Q: The target is a phage ABA sandwich domain-containing protein from Planctomycetota: MSLAFAIDQLYASGWEAIEPKDCQWFDDGRAFPSVHRVSEEFHIAGYTLVIKSVQLFDCYRAEWHDENGVATGAVVGSSECEAAVYALAQLRRNV

The starting nanobody, numbered sequentially along its chain: EVQLVESGGGVVQPGGSLRLSCVASRIGYTLGSVAWYRQTPGNQRDWLATIFRSGATRYADSVKGRFTVSRDNAKNTVYLQMNSLRPEDTALYYCRDLRKNYWGQGTLVTVSS

Structure prediction before any mutation:
């Protein structure tokens, strides 16, 4: 999986920046949210997002928990940004 | 589905100006954030500028200072004002609705003596 694929999935979920605050830029002109902004969007939706390096597999795991601390989902990406963007796309597609 | 419609392309001499317009094909579809691109034969589409629904703008370095993107939300229209045109600006110009990933068919701009 690539960052480009994660961004495609995020936009397919209906995500829109509306405002460029805390966004990063892909070379095709699309904005995508920073890790900070993704975390804020998870928080607004009632979840806590945690992203950790998994050094054994050279990747990043993004996991989110509901208000009761129950793990609700997880994704893996090759970078922190990729994992965060993909996590948000997954959250939005499941609603 | 919705397509975007670009207009305003044409032939212009170097140093000239053109204003492109971008609208949606469906009445009632409100444009999201809109980006402009251009493409020459055999090349990928190059990003030029983006205007967000908030009105904030961002430009590629190659056009900064010469091109201005704007929107009129009452008319649901996005514009690209192109000034100080050069032969290398000759291309097919596209707008893209970033909210739904809708594209237009393009409008041709030719800059030649």
């Amino acid at each position: 999986m690539s960052l480009a694929f994660a961004i495609d999935q995020l936009y397919a979920s209906g995500w829109e920046a509306i405002e460029p605050k805390d966004c990063q830029w892909f070379d095709d002109g699309r904005a995508f949210p920073s890790v900070h902004r993704v975390s804020e969007e998870f928080h607004i939706a009632g979840y806590t997002l945690v992203i950790k390096s998994v050094q054994l597999f050279d990747c990043y795991r993004a996991e989110w928990h509901d208000e009761n601390g129950v793990a609700t989902g997880a994704v893996v990406g090759s970078s922190e940004c990729e994992a965060a963007v993909y996590a948000l796309a997954q959250l939005r597609r499941n609603v | 589905e919705v397509q975007l419609v670009e207009s305003g392309g044409g032939v212009v001499q170097p140093g000239g100006s053109l204003r492109l317009s971008c609208v949606a094909s469906r009445i009632g579809y409100t444009l999201g954030s809109v980006a402009w691109y251009r493409q020459t034969p055999g090349n990928q589409r190059d990003w030029l500028a983006t205007i967000f629904r908030s009105g904030a703008t961002r430009y590629a370095d190659s056009v900064k200072g010469r091109f201005t993107v704007s929107r009129d939300n009452a008319k649901n229209t996005v514009y690209l004002q192109m000034n100080s045109l050069r032969p290398e600006d000759t291309a097919l110009y596209y707008c893209r609705d970033l909210r739904k990933n809708y594209w237009g068919q393009g409008t041709l701009v030719t800059v030649s003596s």

A: Every structure and every effect on binding here is a computational prediction, not a measurement.

Q: What does R53H do in the nanobody's CDR2?

A: Arg53 has no contacts to describe, since the starting design has no reliable placement on the target. The mutation is predicted to weaken binding. The histidine version is just as uncertainly placed, so no contact explains the drop. The starting sequence remains the working design.

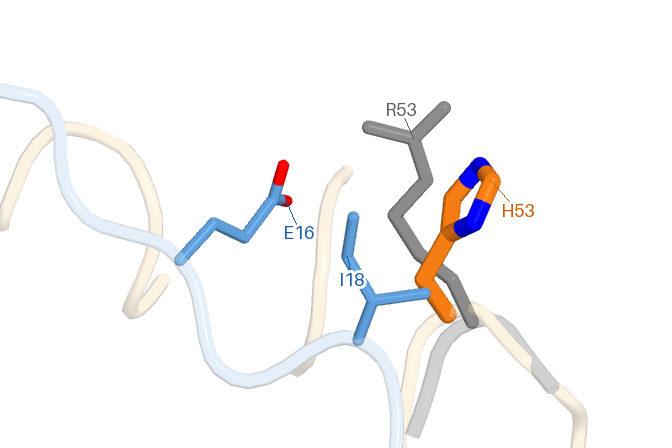
R53H near the target's Glu16 and Ile18, with the old side chain gray, the new one orange and target residues blue. These views use one predicted model apiece and draw its polar contacts as dashes; only those that persist from model to model count as bonds in the text.

Q: What about S33D, in CDR1?

A: Ser33 likewise has no dependable contacts. This design is predicted to bind better, and it becomes the working design. The nanobody now takes a definite position, with Asp33 hydrogen bonding to the backbone of the target's loop residues Ala17 and Ile18. A carboxylate is a good acceptor for backbone NH groups, which probably outweighs repulsion from the target's nearby Glu16.

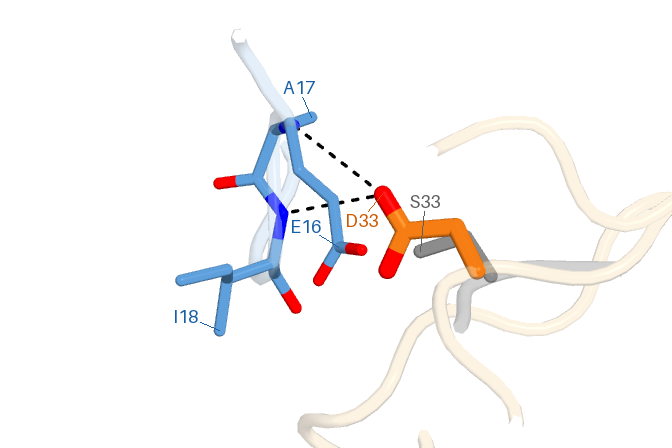
S33D with the target's Glu16, Ala17 and Ile18.

Q: How does F52L+A56Y fare in CDR2?

A: Phe52 lies against the target's Ala17, Ile18, Glu19, Pro20, Trp25 and Ala31, while Ala56 reaches only Pro20. The pair is predicted to strengthen binding greatly, and both mutations join the working design. Leu52 keeps all those contacts except Ala31, and Tyr56 covers Trp25 as well as Pro20. Elsewhere, the nanobody's Thr50 now meets Trp25, and its Leu98 meets the target's Tyr11 and Arg30. A smaller side chain beside a new ring may let the surfaces fit more closely, though neither mutation can take the credit alone.

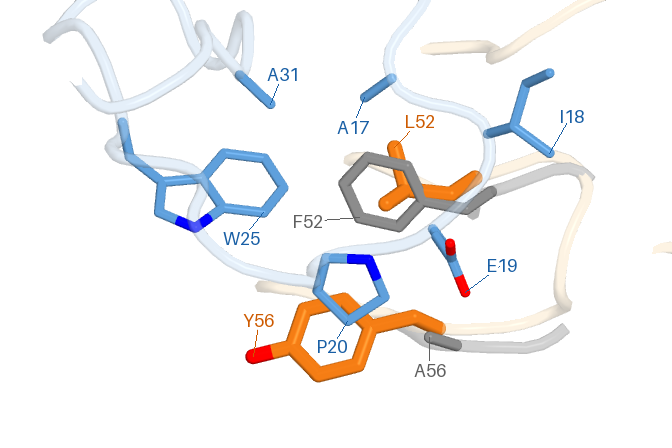
F52L+A56Y with the target's Ala17, Ile18, Glu19, Pro20, Trp25 and Ala31.

Q: What happens with D33I+Y56F?

A: Asp33 bonds to the target's backbone at Ala17 and Ile18, and Tyr56 rests on its Pro20 and Trp25. Predicted binding is much weaker, so neither mutation is kept. The nanobody no longer has a reliable placement. Isoleucine's side chain cannot hydrogen bond, which is a plausible cause, but the loss of the tyrosine hydroxyl may also matter.

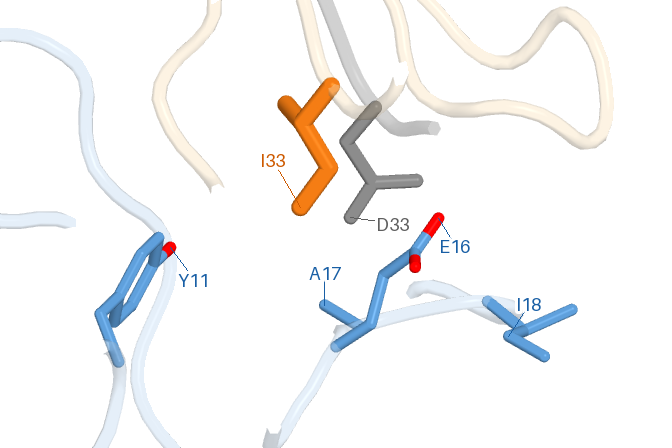
D33I with the target's Tyr11, Glu16, Ala17 and Ile18.

Q: And R58L, further along CDR2?

A: Arg58 leans on Trp25, in a strand of the target. The design is predicted to bind far worse and is dropped. Leu58 still touches Trp25, but the nanobody's Asp33 loses its bond to Ala17, and its Arg53 loses contact with Ile18. Touching the tryptophan seems insufficient: arginine's long, flat-tipped, positive side chain may suit the ring in a way that helps seat the whole binder.

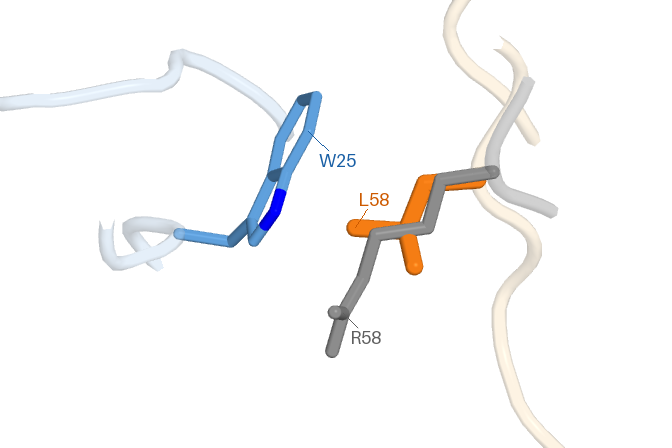
R58L with the target's Trp25.

Q: What does S54T do?

A: Ser54, in CDR2, hydrogen bonds to the backbone of the target's Ile18, including through its own backbone, and touches Glu19. Threonine is predicted to weaken binding, so serine stays. Thr54 keeps one bond to Ile18 and presses against it, but the backbone-to-backbone bond goes, as do both of the nanobody's Asp33 bonds. Its Arg96 gains a salt bridge with the target's Asp28, apparently too little to compensate. The extra methyl probably nudges the nanobody out of register with the loop.

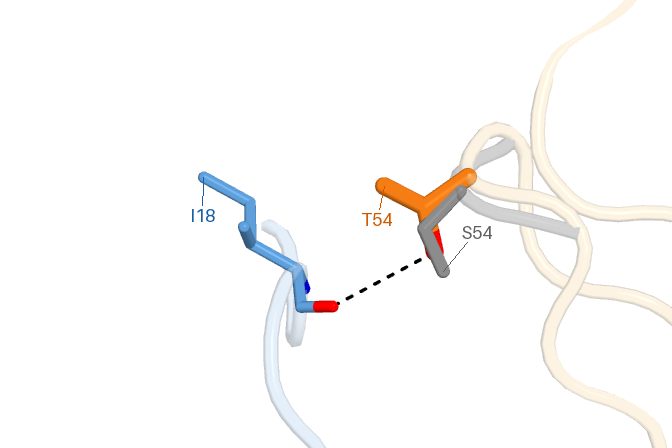
S54T with the target's Ile18, the old binder laid onto the new pose.

Q: What is the effect of L52K?

A: Leu52 nestles between the target's Ala17 to Pro20 stretch and Trp25. With lysine, the nanobody is predicted to bind much worse, and the mutation is rejected. No trustworthy pose remains. The likely problem is burying a charge in a largely nonpolar spot, where it must shed water for little return.

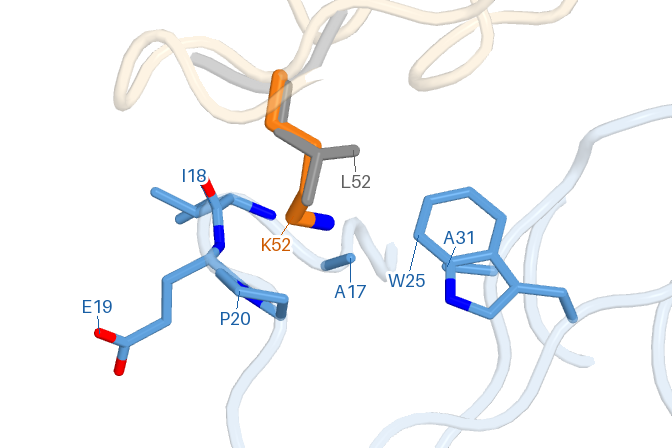
L52K laid onto the earlier design's pose, with the target's Ala17 to Pro20, Trp25 and Ala31.

Q: How about L98V, in CDR3?

A: Leu98 contacts the target's Tyr11, on a helix, and Arg30, on a strand. Binding is predicted to weaken sharply, so leucine stays. Val98 reaches only Arg30. The nanobody's Arg99 gains a bond to the backbone of the target's Trp15, but Asp33 loses both backbone bonds and Leu52 leaves Ala17. Valine is probably too short to span the two target residues, letting the interface shift.

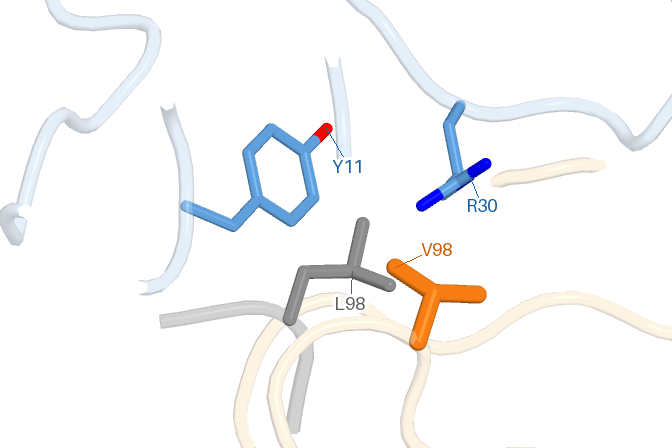
L98V with the target's Tyr11 and Arg30.

Q: What does R53I do?

A: In the working design, Arg53 touches the target's Glu16 and Ile18 and forms a salt bridge with Glu16. The design is predicted to bind worse and is not kept. Ile53 retains only the Ile18 contact. Nonpolar packing seems unable to replace a positive charge beside that glutamate, which may also be why histidine, shorter and mostly neutral, fell short earlier.

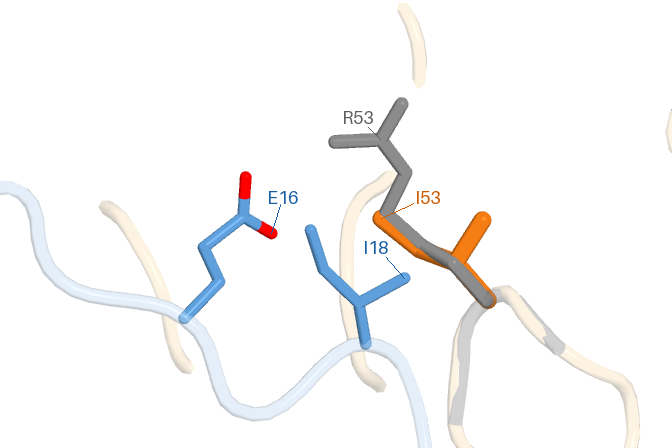
R53I with the target's Glu16 and Ile18.

Q: And L52R?

A: Leu52 again starts out against the target's Ala17 to Pro20 and Trp25. Arginine is predicted to weaken binding severely and is discarded. The pose becomes uncertain, as it does with lysine. Although the target's Glu19 borders this site, a long, charged side chain seems a poor match for its nonpolar walls.

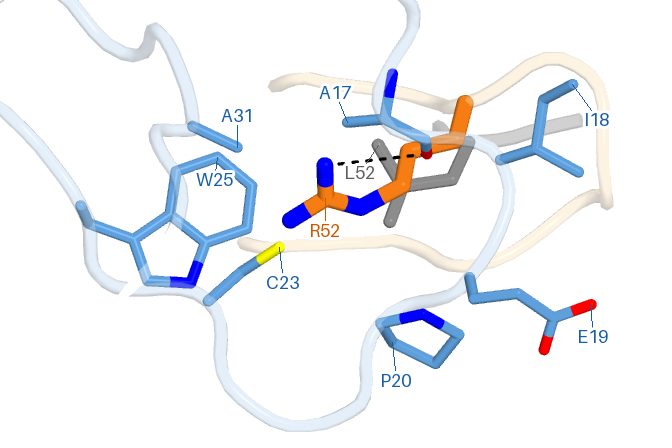
L52R with the target's Ala17 to Pro20, Cys23, Trp25 and Ala31.

Q: What comes of R53S+R58E?

A: Arg53 pairs with the target's Glu16 and touches Ile18, while Arg58 lies on Trp25. The prediction is far weaker binding, so both arginines stay. Ser53 keeps only Ile18, and Glu58 still touches Trp25. Trading two positive charges for one negative charge probably suits this acidic surface badly. Each position also suffers when changed alone, so both may contribute.

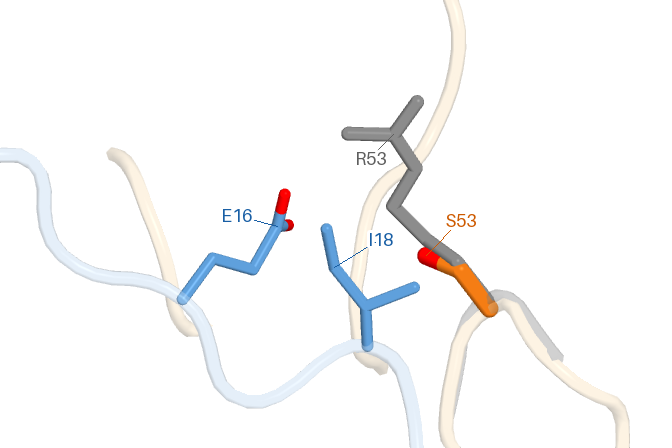
R53S with the target's Glu16 and Ile18.

Q: How does L52V+Y56N turn out?

A: The nanobody's Leu52 and Tyr56 both cover the target's Pro20 and Trp25, with Leu52 also lining Ala17 to Glu19. This design is predicted to bind much worse and is set aside. Its position on the target is unresolved. Shrinking both side chains, and making one more polar, likely leaves too little nonpolar contact, though their shares cannot be separated.

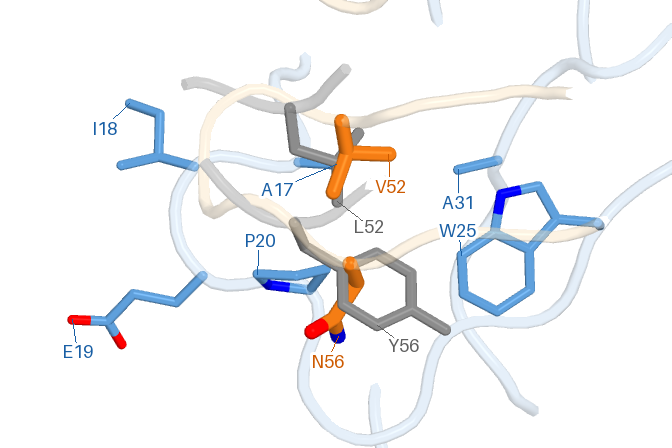
L52V+Y56N with the target's Ala17 to Pro20, Trp25 and Ala31.

Q: What about L52Y+R96Y?

A: Leu52 occupies its site beside the target's Pro20 and Trp25, and Arg96, in CDR3, sits near the target's like-charged Arg30. A large loss of binding is predicted, and the working design is unchanged. No dependable pose emerges. Any relief from charge repulsion may be outweighed by tyrosine's bulk and hydroxyl at 52, but Arg96 could also have a role that its contacts do not reveal.

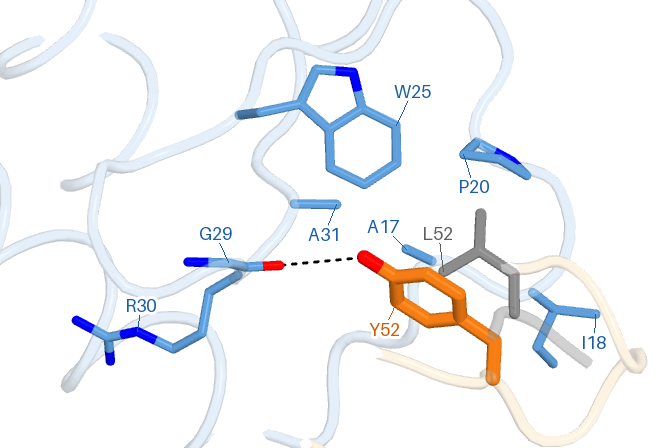
L52Y with the target's Ala17, Ile18, Pro20, Trp25, Gly29, Arg30 and Ala31.

Q: What does Y56H do?

A: Tyr56 spans the target's Pro20 and Trp25. Histidine is predicted to weaken binding, so tyrosine is retained. His56 touches Pro20 but misses Trp25. Its smaller, more polar ring apparently cannot cover both, which suggests that tyrosine contributed to the earlier gain.

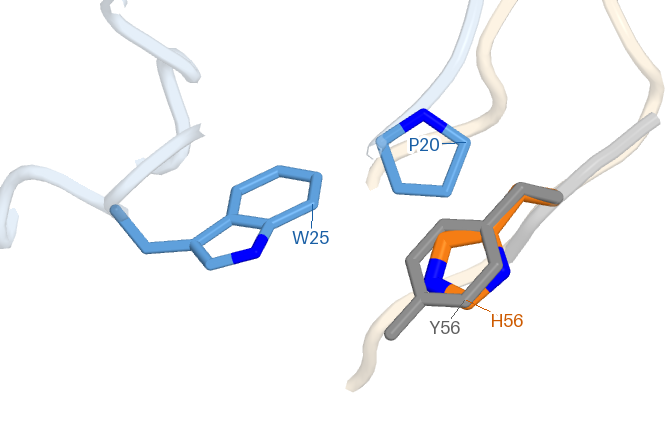
Y56H with the target's Pro20 and Trp25.

Q: And G32M+L52E?

A: Gly32, in CDR1, only grazes the target's Glu16, while Leu52 sits against Ala17 to Pro20 and Trp25. The nanobody is predicted to bind far worse, and neither mutation goes forward. It cannot be placed with confidence. Glutamate would put a charge into the nonpolar site, and near the target's Glu19, but the methionine's effect is unknown.

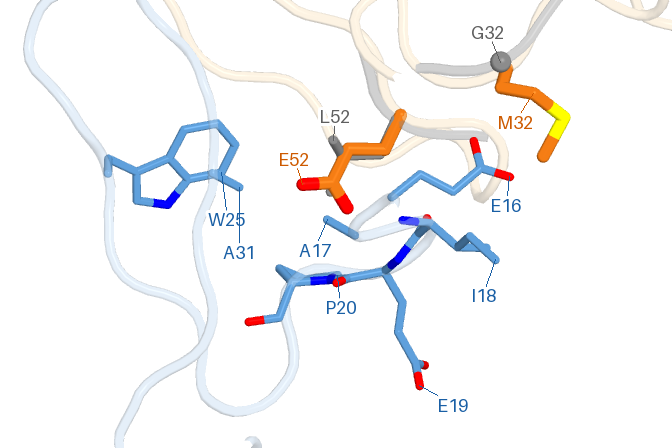
G32M+L52E laid onto the earlier design's pose, with the target's Glu16 to Pro20, Trp25 and Ala31.

Q: What happens with G32R?

A: Gly32 has just that faint contact with the target's Glu16. Predicted binding weakens, so glycine stays. Arg32 does form a salt bridge with Glu16. The nanobody's Arg96 also pairs with the target's Asp28, and its Arg99 gains contacts with Tyr11 and the Trp15 backbone. However, Asp33 loses both backbone bonds. Accommodating a large side chain probably displaces this neighbor, costing more than the new contacts return.

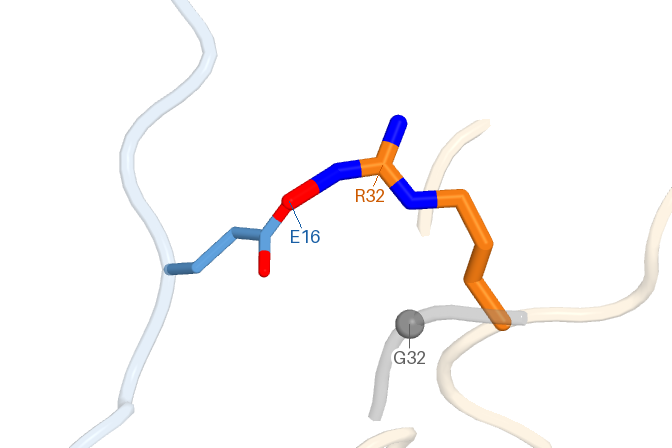
G32R with the target's Glu16.

Q: How does L98F fare?

A: Leu98 bridges the target's Tyr11 and Arg30. Phenylalanine is predicted to strengthen binding, and it enters the working design. Phe98 has the same two partners, so the gain probably lies in how well it fits them. A broad aromatic ring can pack against tyrosine and lie along arginine's flat tip. That matches the valine result, where less reach went with weaker predicted binding.

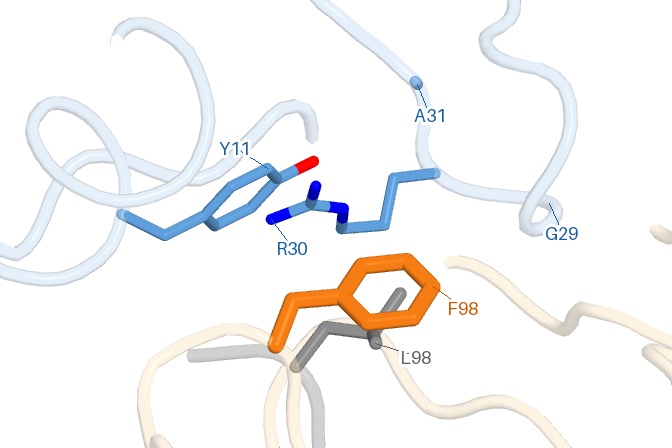
L98F with the target's Tyr11, Gly29, Arg30 and Ala31.

Q: What does G32S do?

A: Gly32 still only brushes the target's Glu16. Predicted binding is essentially unchanged, and the working design keeps glycine. Ser32 touches Glu16 and hydrogen bonds to it, while the nanobody's Asp33 keeps its backbone bonds, settles against Ala17 and sits less close to Glu16. A small side chain seems to fit, but its new bond may merely replace one to water.

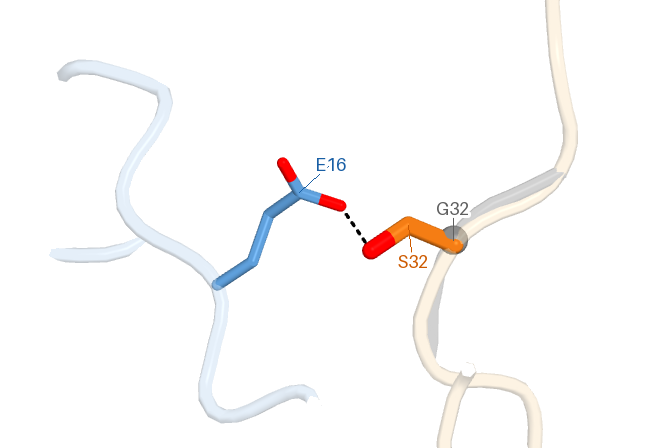
G32S with the target's Glu16.

Q: What about F98P+R99Y, in CDR3?

A: Phe98 rests on the target's Tyr11 and Arg30. Arg99 touches Tyr11, Gly14 and Glu16, forming a salt bridge with Glu16. The pair is predicted to weaken binding greatly and is not adopted. The nanobody loses its reliable placement. Proline removes the aromatic ring and may distort CDR3, while tyrosine gives up the salt bridge; either or both could be responsible.

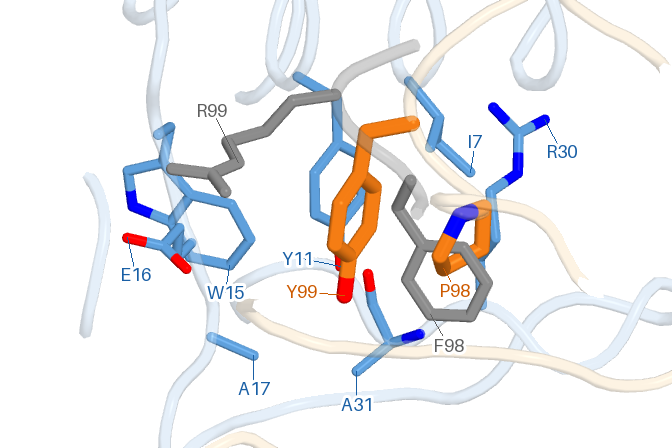
F98P+R99Y laid onto the earlier design's pose, with the target's Ile7, Tyr11, Trp15, Glu16, Ala17, Arg30 and Ala31.

Q: Which design is best overall?

A: The one carrying S33D+F52L+A56Y+L98F, which has a confidently modelled interface and is predicted to bind far better than the start: EVQLVESGGGVVQPGGSLRLSCVASRIGYTLGDVAWYRQTPGNQRDWLATILRSGYTRYADSVKGRFTVSRDNAKNTVYLQMNSLRPEDTALYYCRDFRKNYWGQGTLVTVSS

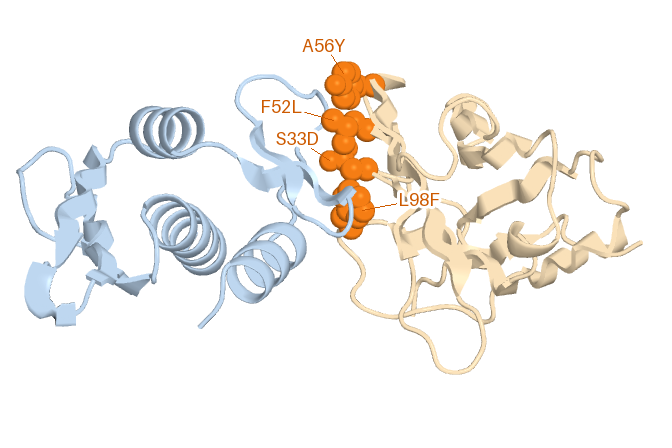
The whole final complex, with the target pale blue, the binder pale orange and side chains that differ from the start as orange spheres.

Q: What does this target want from a binder?

A: The predictions favor a close grip on the backbone of the target's Ala17 and Ile18, supplied by the nanobody's Asp33 and Ser54. Beside that, they favor leucine at 52, tyrosine at 56 and arginine at 58 around the target's Trp25, with the first two also covering Pro20. At 98 they favor an aromatic ring spanning the target's Tyr11 and Arg30.

The nanobody's Arg53 and Arg99 both pair with the target's Glu16, though only 53 is tested alone. Its Tyr37, Trp47 and Thr50 add contacts around the target's Asp28 and Gly29, but are never varied.

The predictions argue against charge at 52, smaller side chains at 56 or 98, and giving up the arginines at 53 or 58. They also favor keeping 32 and 54 small. Above all, they discourage trading the Asp33 backbone bonds for contacts elsewhere: designs that lose those bonds are predicted to bind worse, even when they gain salt bridges.